# Mutating an antibody Fv against a bacterial cupin

The target is a bacterial Cupin type-2 domain-containing protein: MDITLAGARPTRRAPKEHFTGTVLQDPINMAPAPARLNVSRVSFEPGARTNWHHHPLGQTLYVISGVGRVQTKGGPVQEIRPGDTVWIPPNEVHWHGASPGNSMCHIAMQEALDGVFSTWLDPVSDADYNAPLG

The starting Fv, with heavy (H:) and light (L:) chains each numbered sequentially: VH: QVQLVQSGAEVKKPGASVKVSCKASGYDFTDYWMHWVRQAPGQGLEWIGYIDPWFNAAYYNQKFKNRVTMTRDTSTSTAYMELSRLRSEDTAVYYCARLQDGFTINPRYRVIWGQGTTLTVSS VL: DIQMTQSPSSLSASVGDRVTITCKASQSLDDLEVKGVNWYQQKPGKAPKLLIYAASKLQSGVPSRFSGSGSGTDFTLTISPVQAEDFATYYCQQSLRFPITFGAGTKLELK

Every structure and binding effect described here is inferred by computation rather than observed in an experiment.

## 1. L:Glu33Ile

Q: If you try L:Glu33Ile, what do you anticipate for binding?

A: A predicted decline, so the starting design remains the incumbent. This CDR-L1 glutamate lies near target Asp122, and removing a like charge might seem helpful. However, the mutant cannot be placed reliably on the target, so contacts cannot explain the loss.

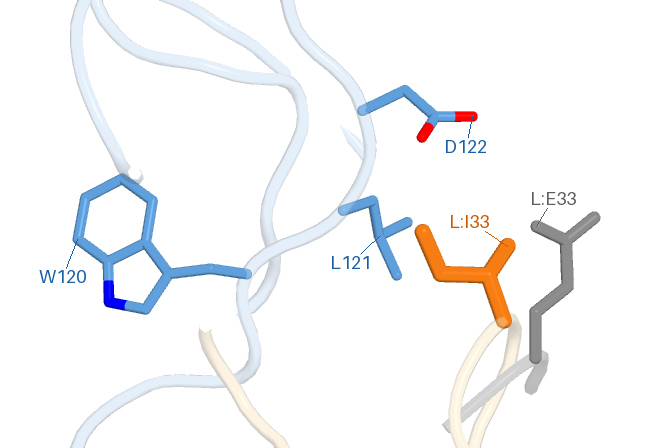
L:Glu33Ile overlaid on the earlier pose, with the old side chain gray, the new one orange, and target Trp120, Leu121 and Asp122 blue. The close-ups each come from a single predicted structure, whose polar contacts are dashed; the text follows the consensus of the predictions, so the two can differ.

## 2. L:Asp31Thr

Q: How would you characterise the outcome of L:Asp31Thr?

A: Predicted binding is impaired, and the incumbent stays. The aspartate, also in CDR-L1, only grazes target His54 and Thr119. Threonine removes its charge and branches next to the backbone, which might disturb the loop, but the new pose is too uncertain to tell.

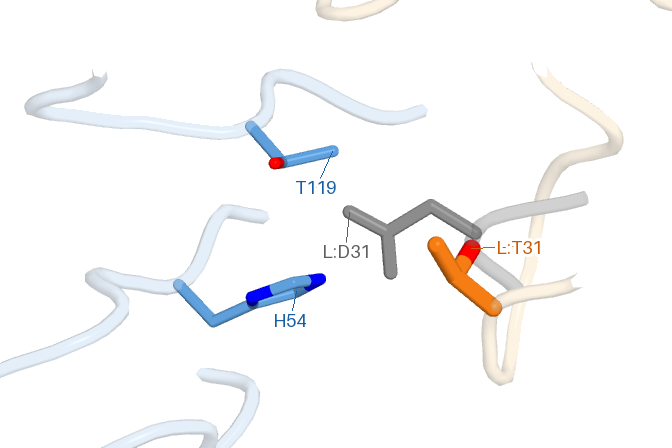
L:Asp31Thr beside target His54 and Thr119.

## 3. L:Phe98Tyr

Q: Could you say whether L:Phe98Tyr is a favourable change?

A: Yes, it is predicted to be favourable, and this design becomes the incumbent. Either ring at this CDR-L3 position rests against target Gly115 and Val116, while H:Ile105 gains contact with target Asp122. Tyrosine keeps the flat aromatic face and adds a hydroxyl that may suit the polar surroundings of a loop, though no new hydrogen bond appears.

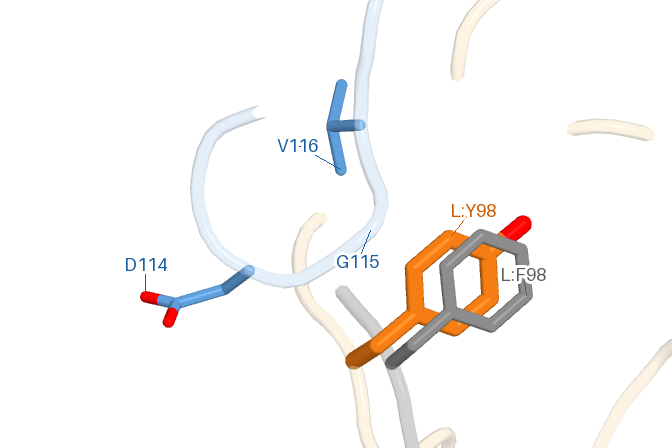
L:Phe98Tyr with target Asp114, Gly115 and Val116.

## 4. H:Trp33Tyr and H:Phe55Trp

Q: Which way does affinity move with H:Trp33Tyr and H:Phe55Trp together?

A: Sharply upward in the prediction, and both are carried forward. In CDR-H1, H:Tyr33 brushes target Gly115 and Phe117 as the tryptophan does. In CDR-H2, H:Trp55 covers the same target residues as the phenylalanine: Pro27, Asn29, Met30 and Asn38. Its larger ring may fill this partly nonpolar, partly polar patch better, but neither mutation can take the credit alone.

Elsewhere, H:Asp31 meets target Pro15, and L:Glu33 is no longer close to target Asp122. H:Ile105 also loses that aspartate, and H:Trp54 gives up its hydrogen bond to the backbone of target Pro10.

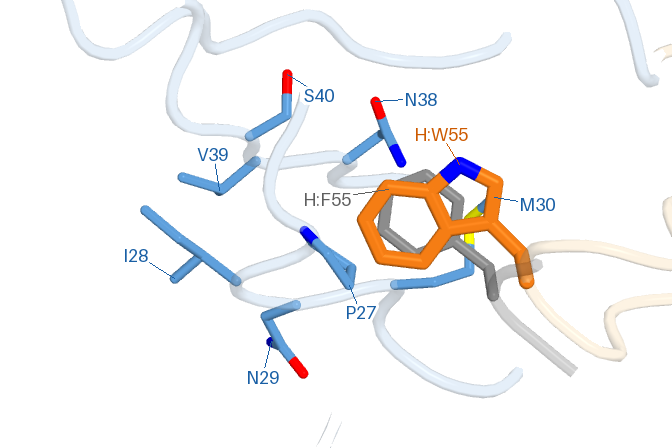
H:Phe55Trp with target Pro27, Asn29, Met30 and Asn38.

## 5. H:Thr30Asp and H:Thr104Ile

Q: Does combining H:Thr30Asp with H:Thr104Ile sacrifice binding strength?

A: Yes, predicted strength is sacrificed, and neither is kept. The CDR-H1 hydrogen bond from H:Thr30 to target Arg12 uses the binder's backbone and survives the swap. In CDR-H3, H:Thr104 lies against target Glu17 and hydrogen-bonds to His18, whereas isoleucine, lacking a hydroxyl, merely skims target His18 and Trp120. H:Trp54 regains its bond to target Pro10. The lost hydroxyl is a plausible culprit, but this design does not isolate it.

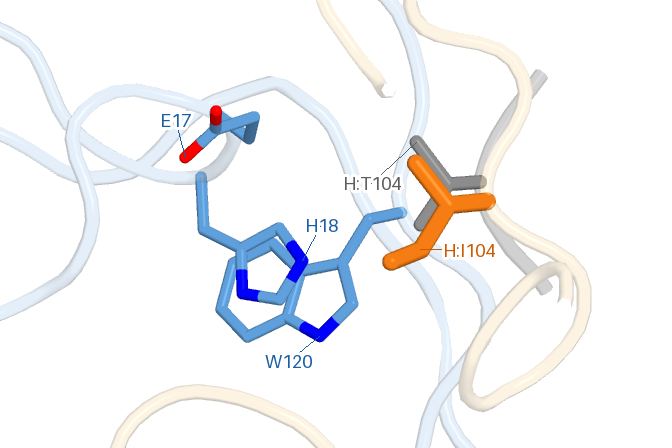
H:Thr104Ile near target Glu17, His18 and Trp120.

## 6. H:Asn106Ser

Q: What's H:Asn106Ser likely to do to binding?

A: Likely little, by the prediction, so the incumbent stands. This CDR-H3 residue trades a hydrogen bond with target Asp122 for one with Glu17. H:Phe103 loses its contact with target Val116 and its backbone bond to Trp120, and H:Arg108 releases the backbone of target Lys16. The contacts do not explain why these losses cost so little.

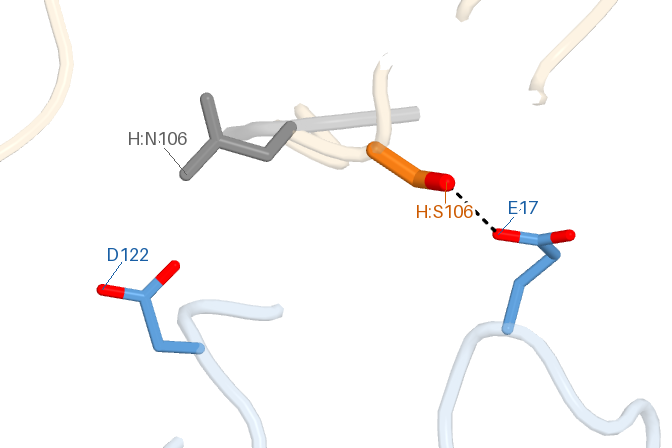
H:Asn106Ser with target Glu17 and Asp122.

## 7. L:Leu32Pro

Q: What would you anticipate from L:Leu32Pro?

A: Essentially no change in computed binding, and leucine stays. Proline preserves the CDR-L1 contact with target His54, and neighbouring L:Asp31 gains a hydrogen bond to that histidine. A smaller, more rigid nonpolar residue apparently serves about as well here.

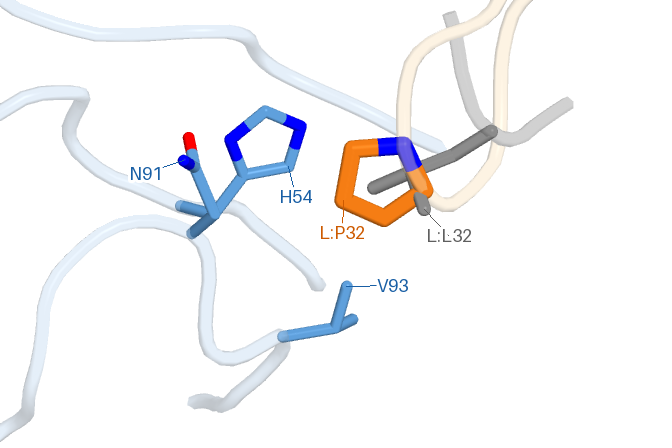
L:Leu32Pro beside target His54, Asn91 and Val93.

## 8. H:Asp31Ile

Q: How would you describe binding after H:Asp31Ile?

A: Impaired, as modelled, so the aspartate is retained. Both side chains sit against target Pro15 from CDR-H1. Contacts even appear elsewhere: H:Trp55 reaches target Ile28, L:Leu32 reaches target Val93, and L:Asp31 hydrogen-bonds to target His54. These gains do not account for a decline; perhaps the position is partly exposed to water and prefers a polar group.

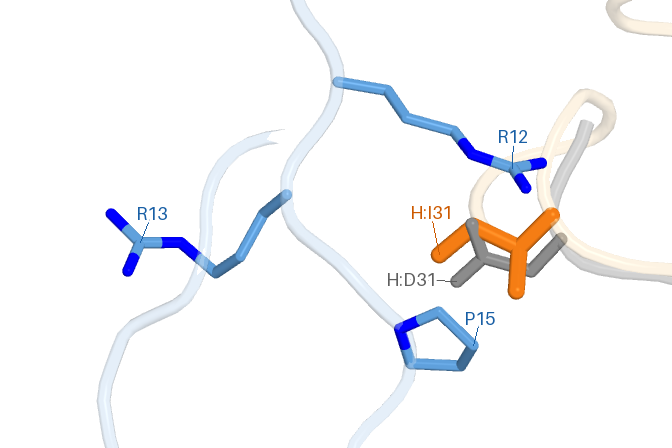
H:Asp31Ile with target Arg12, Arg13 and Pro15.

## 9. H:Tyr109Arg

Q: Is H:Tyr109Arg favourable for binding?

A: It is predicted to be neutral, and the incumbent holds. The CDR-H3 tyrosine leans on target Glu17, and arginine forms a salt bridge there instead. Charged groups must shed water to pair, a cost that may cancel the attraction.

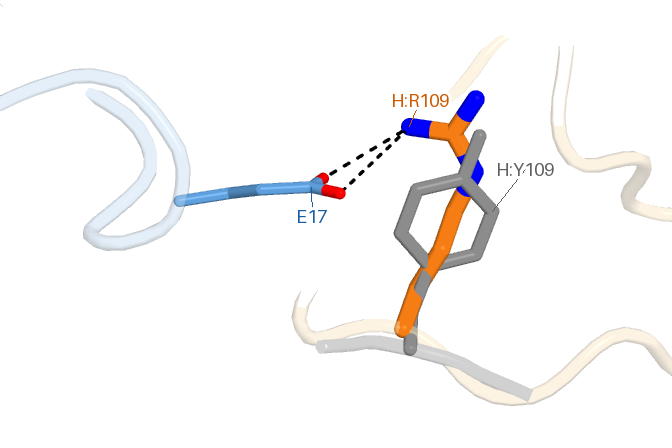
H:Tyr109Arg next to target Glu17.

## 10. L:Leu32Ile

Q: In which direction does L:Leu32Ile move affinity?

A: Nowhere much; predicted affinity stays put, and leucine remains. Isoleucine still touches target His54, adds a hydrogen bond to it from the binder's backbone, and reaches target Asn91. L:Glu33 also meets target Lys73. Together with the proline result, this suggests a position tolerant of different nonpolar shapes.

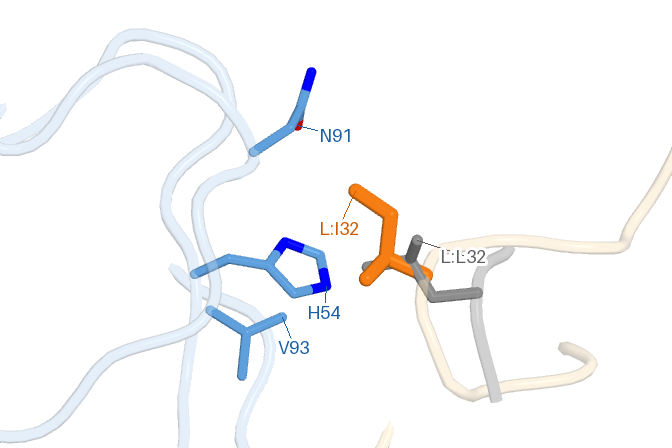
L:Leu32Ile with target His54, Asn91 and Val93.

## 11. H:Pro107Ala

Q: Does H:Pro107Ala give up binding strength?

A: No, computed strength is roughly preserved, though the mutation is not adopted. The CDR-H3 proline only just reaches target Glu17, and alanine makes no consistent contact. H:Ile105 loses target Leu121, and H:Arg108 loses its bond to the backbone of target Lys16. Neither these contacts nor proline's rigidity seems essential.

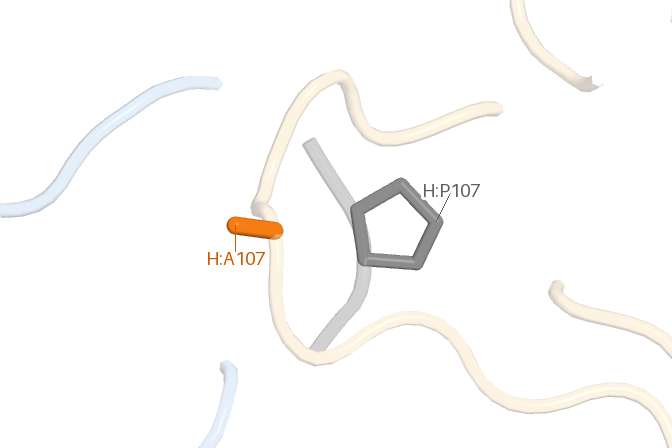
H:Pro107Ala with the old binder overlaid on the new pose and no target residue near enough to draw.

## 12. H:Tyr50Thr

Q: What is H:Tyr50Thr likely to do?

A: It is expected to diminish binding greatly, and tyrosine stays. From CDR-H2, H:Tyr50 hydrogen-bonds to the backbone of target Gly115. Threonine also has a hydroxyl, yet makes no lasting target contact. The ring probably provides the reach to deliver that hydroxyl, and may support neighbouring binder residues too.

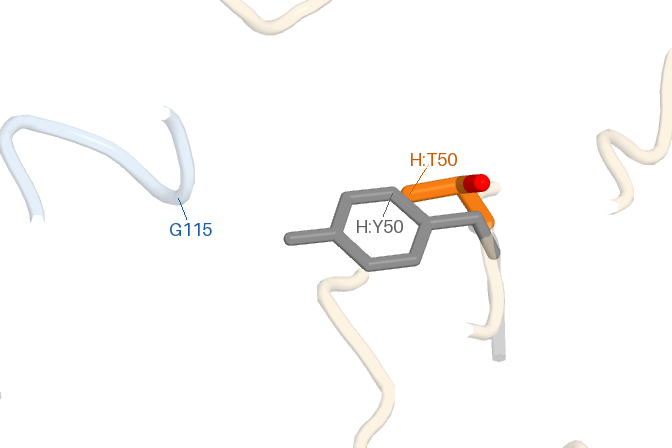
H:Tyr50Thr near target Gly115.

## 13. L:Tyr98His

Q: If you try L:Tyr98His, what outcome do you expect?

A: A steep predicted decline, leaving the incumbent in place. Tyrosine lies against target Gly115 and Val116, while the histidine design has no dependable pose. Since phenylalanine also makes those contacts, histidine's ring may be too small or too polar for this surface.

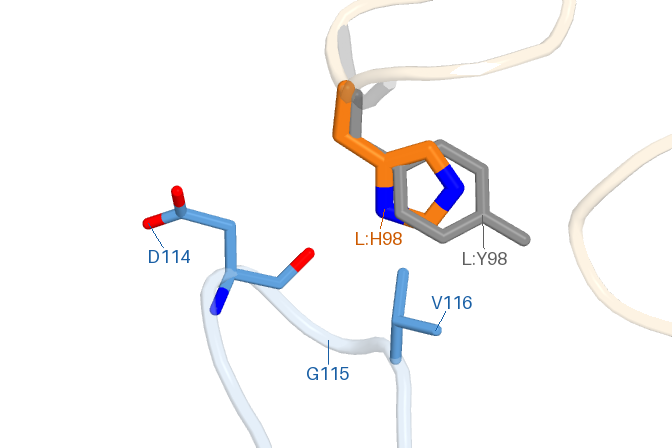
L:Tyr98His beside target Asp114, Gly115 and Val116.

## 14. H:Trp55Leu

Q: How would you characterise the effect of H:Trp55Leu?

A: Modelled binding is severely impaired, so tryptophan is kept. Of target Pro27, Asn29, Met30 and Asn38, leucine retains only Met30. H:Asp31 also loses target Pro15, and L:Glu33 again approaches the like charge of target Asp122. Being hydrophobic is apparently not enough: spanning these strand residues seems to take a broad aromatic face.

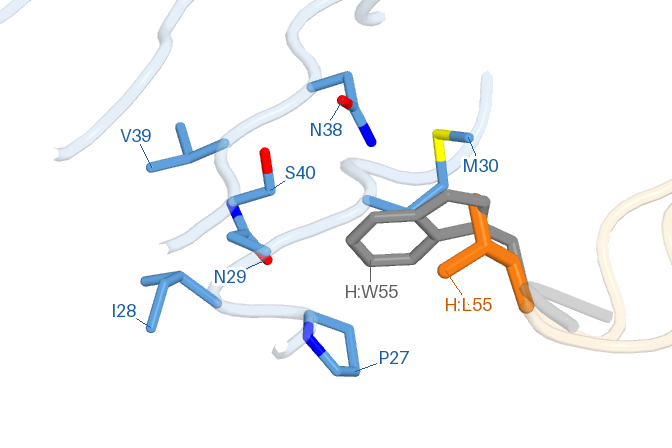
H:Trp55Leu with target Pro27, Asn29, Met30 and Asn38.

## 15. H:Tyr33Ser

Q: Would you call H:Tyr33Ser a favourable change?

A: No, it is predicted to be strongly unfavourable and is dropped. Tyrosine has only glancing contact with target Gly115 and Phe117, and serine has none that persists. So small a contact hardly explains so large a loss. A bulky ring, whether tyrosine or the original tryptophan, may brace the surrounding binder loops.

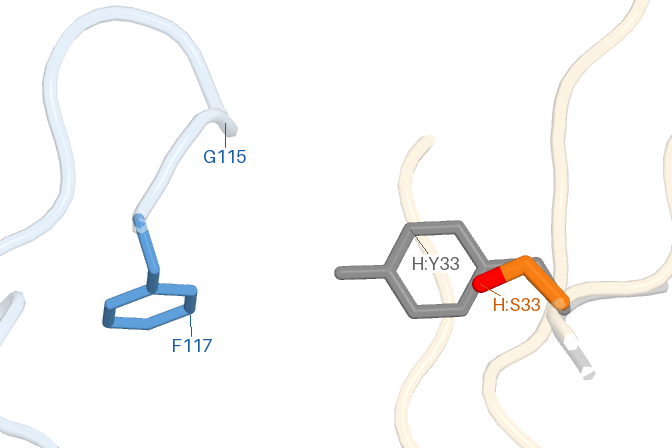
H:Tyr33Ser near target Gly115 and Phe117.

## 16. H:Asp101Thr

Q: Which way does affinity go with H:Asp101Thr?

A: Upward, as computed, making this the new incumbent. Neither residue at this CDR-H3 position consistently touches the target. H:Arg108 loses its bond to the backbone of target Lys16, and H:Tyr109 loses target Glu17, so the contacts offer no explanation. Removing the charge might help the loop settle into its bound shape, but that is conjecture.

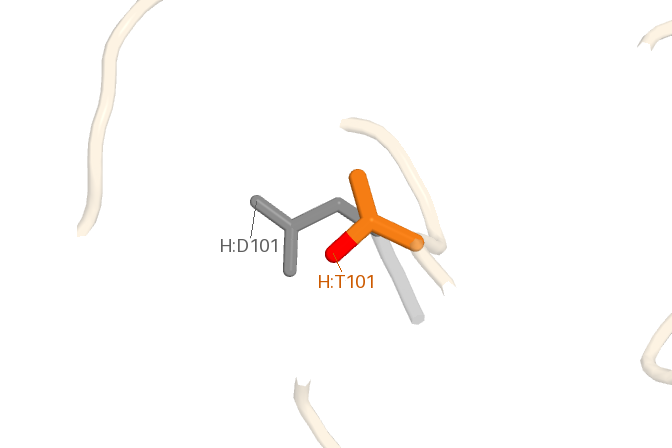
H:Asp101Thr, with no target residue close enough to show.

## 17. H:Phe103Ile and L:Glu33Ile

Q: Do H:Phe103Ile and L:Glu33Ile together sacrifice strength?

A: Yes, predicted strength falls, and both are discarded. In CDR-H3, H:Ile103 keeps the contact with target Val116 and the backbone pairing with Trp120, and adds Thr119. Neither L:Glu33 nor L:Ile33 steadily engages the target.

Nearby, H:Thr104 gains target Glu17, H:Ile105 gains target Thr119, and H:Asn106 hydrogen-bonds to target Asp122. Against this, H:Tyr32 loses its packing and hydrogen bond with target Glu17, and L:Leu32 leaves target His54. Since L:Glu33Ile alone also fares worse in the starting design, we cannot pin the decline on the missing phenyl ring.

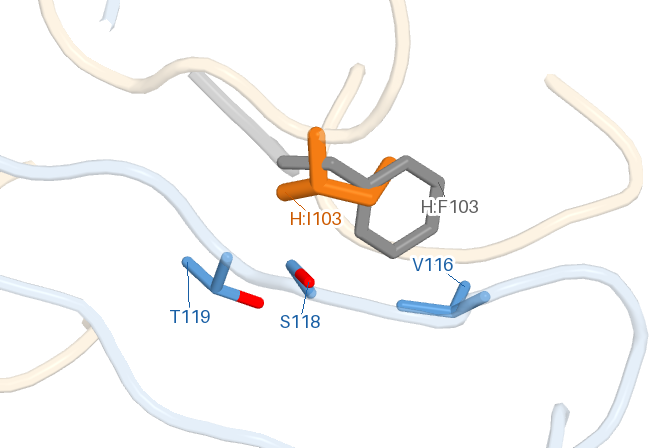
H:Phe103Ile with target Val116, Ser118 and Thr119.

## What this target wants from a binder

The best design is design 16, which carries L:Phe98Tyr, H:Trp33Tyr, H:Phe55Trp and H:Asp101Thr. Its interface is modelled with confidence, and it is predicted to bind far better than the start.

Its sequence: VH: QVQLVQSGAEVKKPGASVKVSCKASGYDFTDYYMHWVRQAPGQGLEWIGYIDPWWNAAYYNQKFKNRVTMTRDTSTSTAYMELSRLRSEDTAVYYCARLQTGFTINPRYRVIWGQGTTLTVSS VL: DIQMTQSPSSLSASVGDRVTITCKASQSLDDLEVKGVNWYQQKPGKAPKLLIYAASKLQSGVPSRFSGSGSGTDFTLTISPVQAEDFATYYCQQSLRYPITFGAGTKLELK

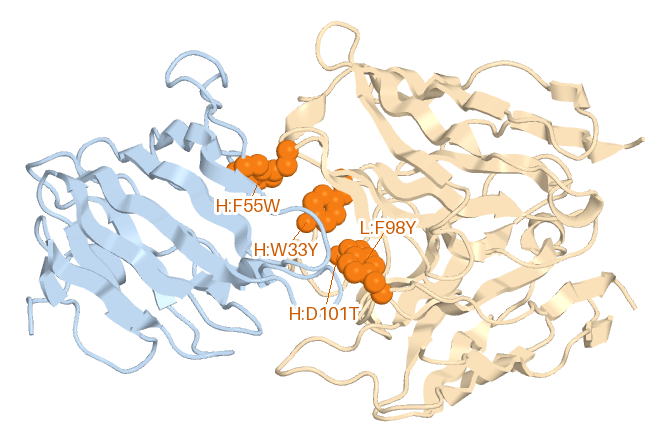
The final complex, with the target pale blue, the binder pale orange, and side chains that differ from the start as orange spheres.

The predictions favour aromatic side chains on two target surfaces. Over the strand patch around target Pro27 and Met30, they favour the broad ring of H:Trp55, flanked by H:Trp54 and H:Ala57. At the loop around target Gly115 and Val116, they favour L:Tyr98 for packing, H:Tyr50 for a hydroxyl that reaches the backbone, and a large ring at H:Tyr33. H:Tyr59 also lies against this loop, though it is untested.

In the modelled CDR-H3, H:Phe103 and H:Ile105 pair their backbones with target Trp120 and make nonpolar contacts with Val116 and Leu121. The predictions prefer neutral H:Thr101 to aspartate and, less certainly, polar H:Thr104 to isoleucine. In CDR-H1, they prefer H:Asp31 to isoleucine beside target Pro15, while H:Thr30 and H:Tyr32 hydrogen-bond to target Arg12 and Glu17, respectively.

L:Leu32, H:Asn106, H:Pro107 and H:Tyr109 tolerate the replacements tried, and an added hydrogen bond or salt bridge does not by itself raise predicted affinity. The predictions discourage swapping the acidic L:Asp31 for threonine or L:Glu33 for isoleucine. Above all, they discourage putting smaller side chains in place of H:Tyr33, H:Tyr50, H:Trp55 and L:Tyr98.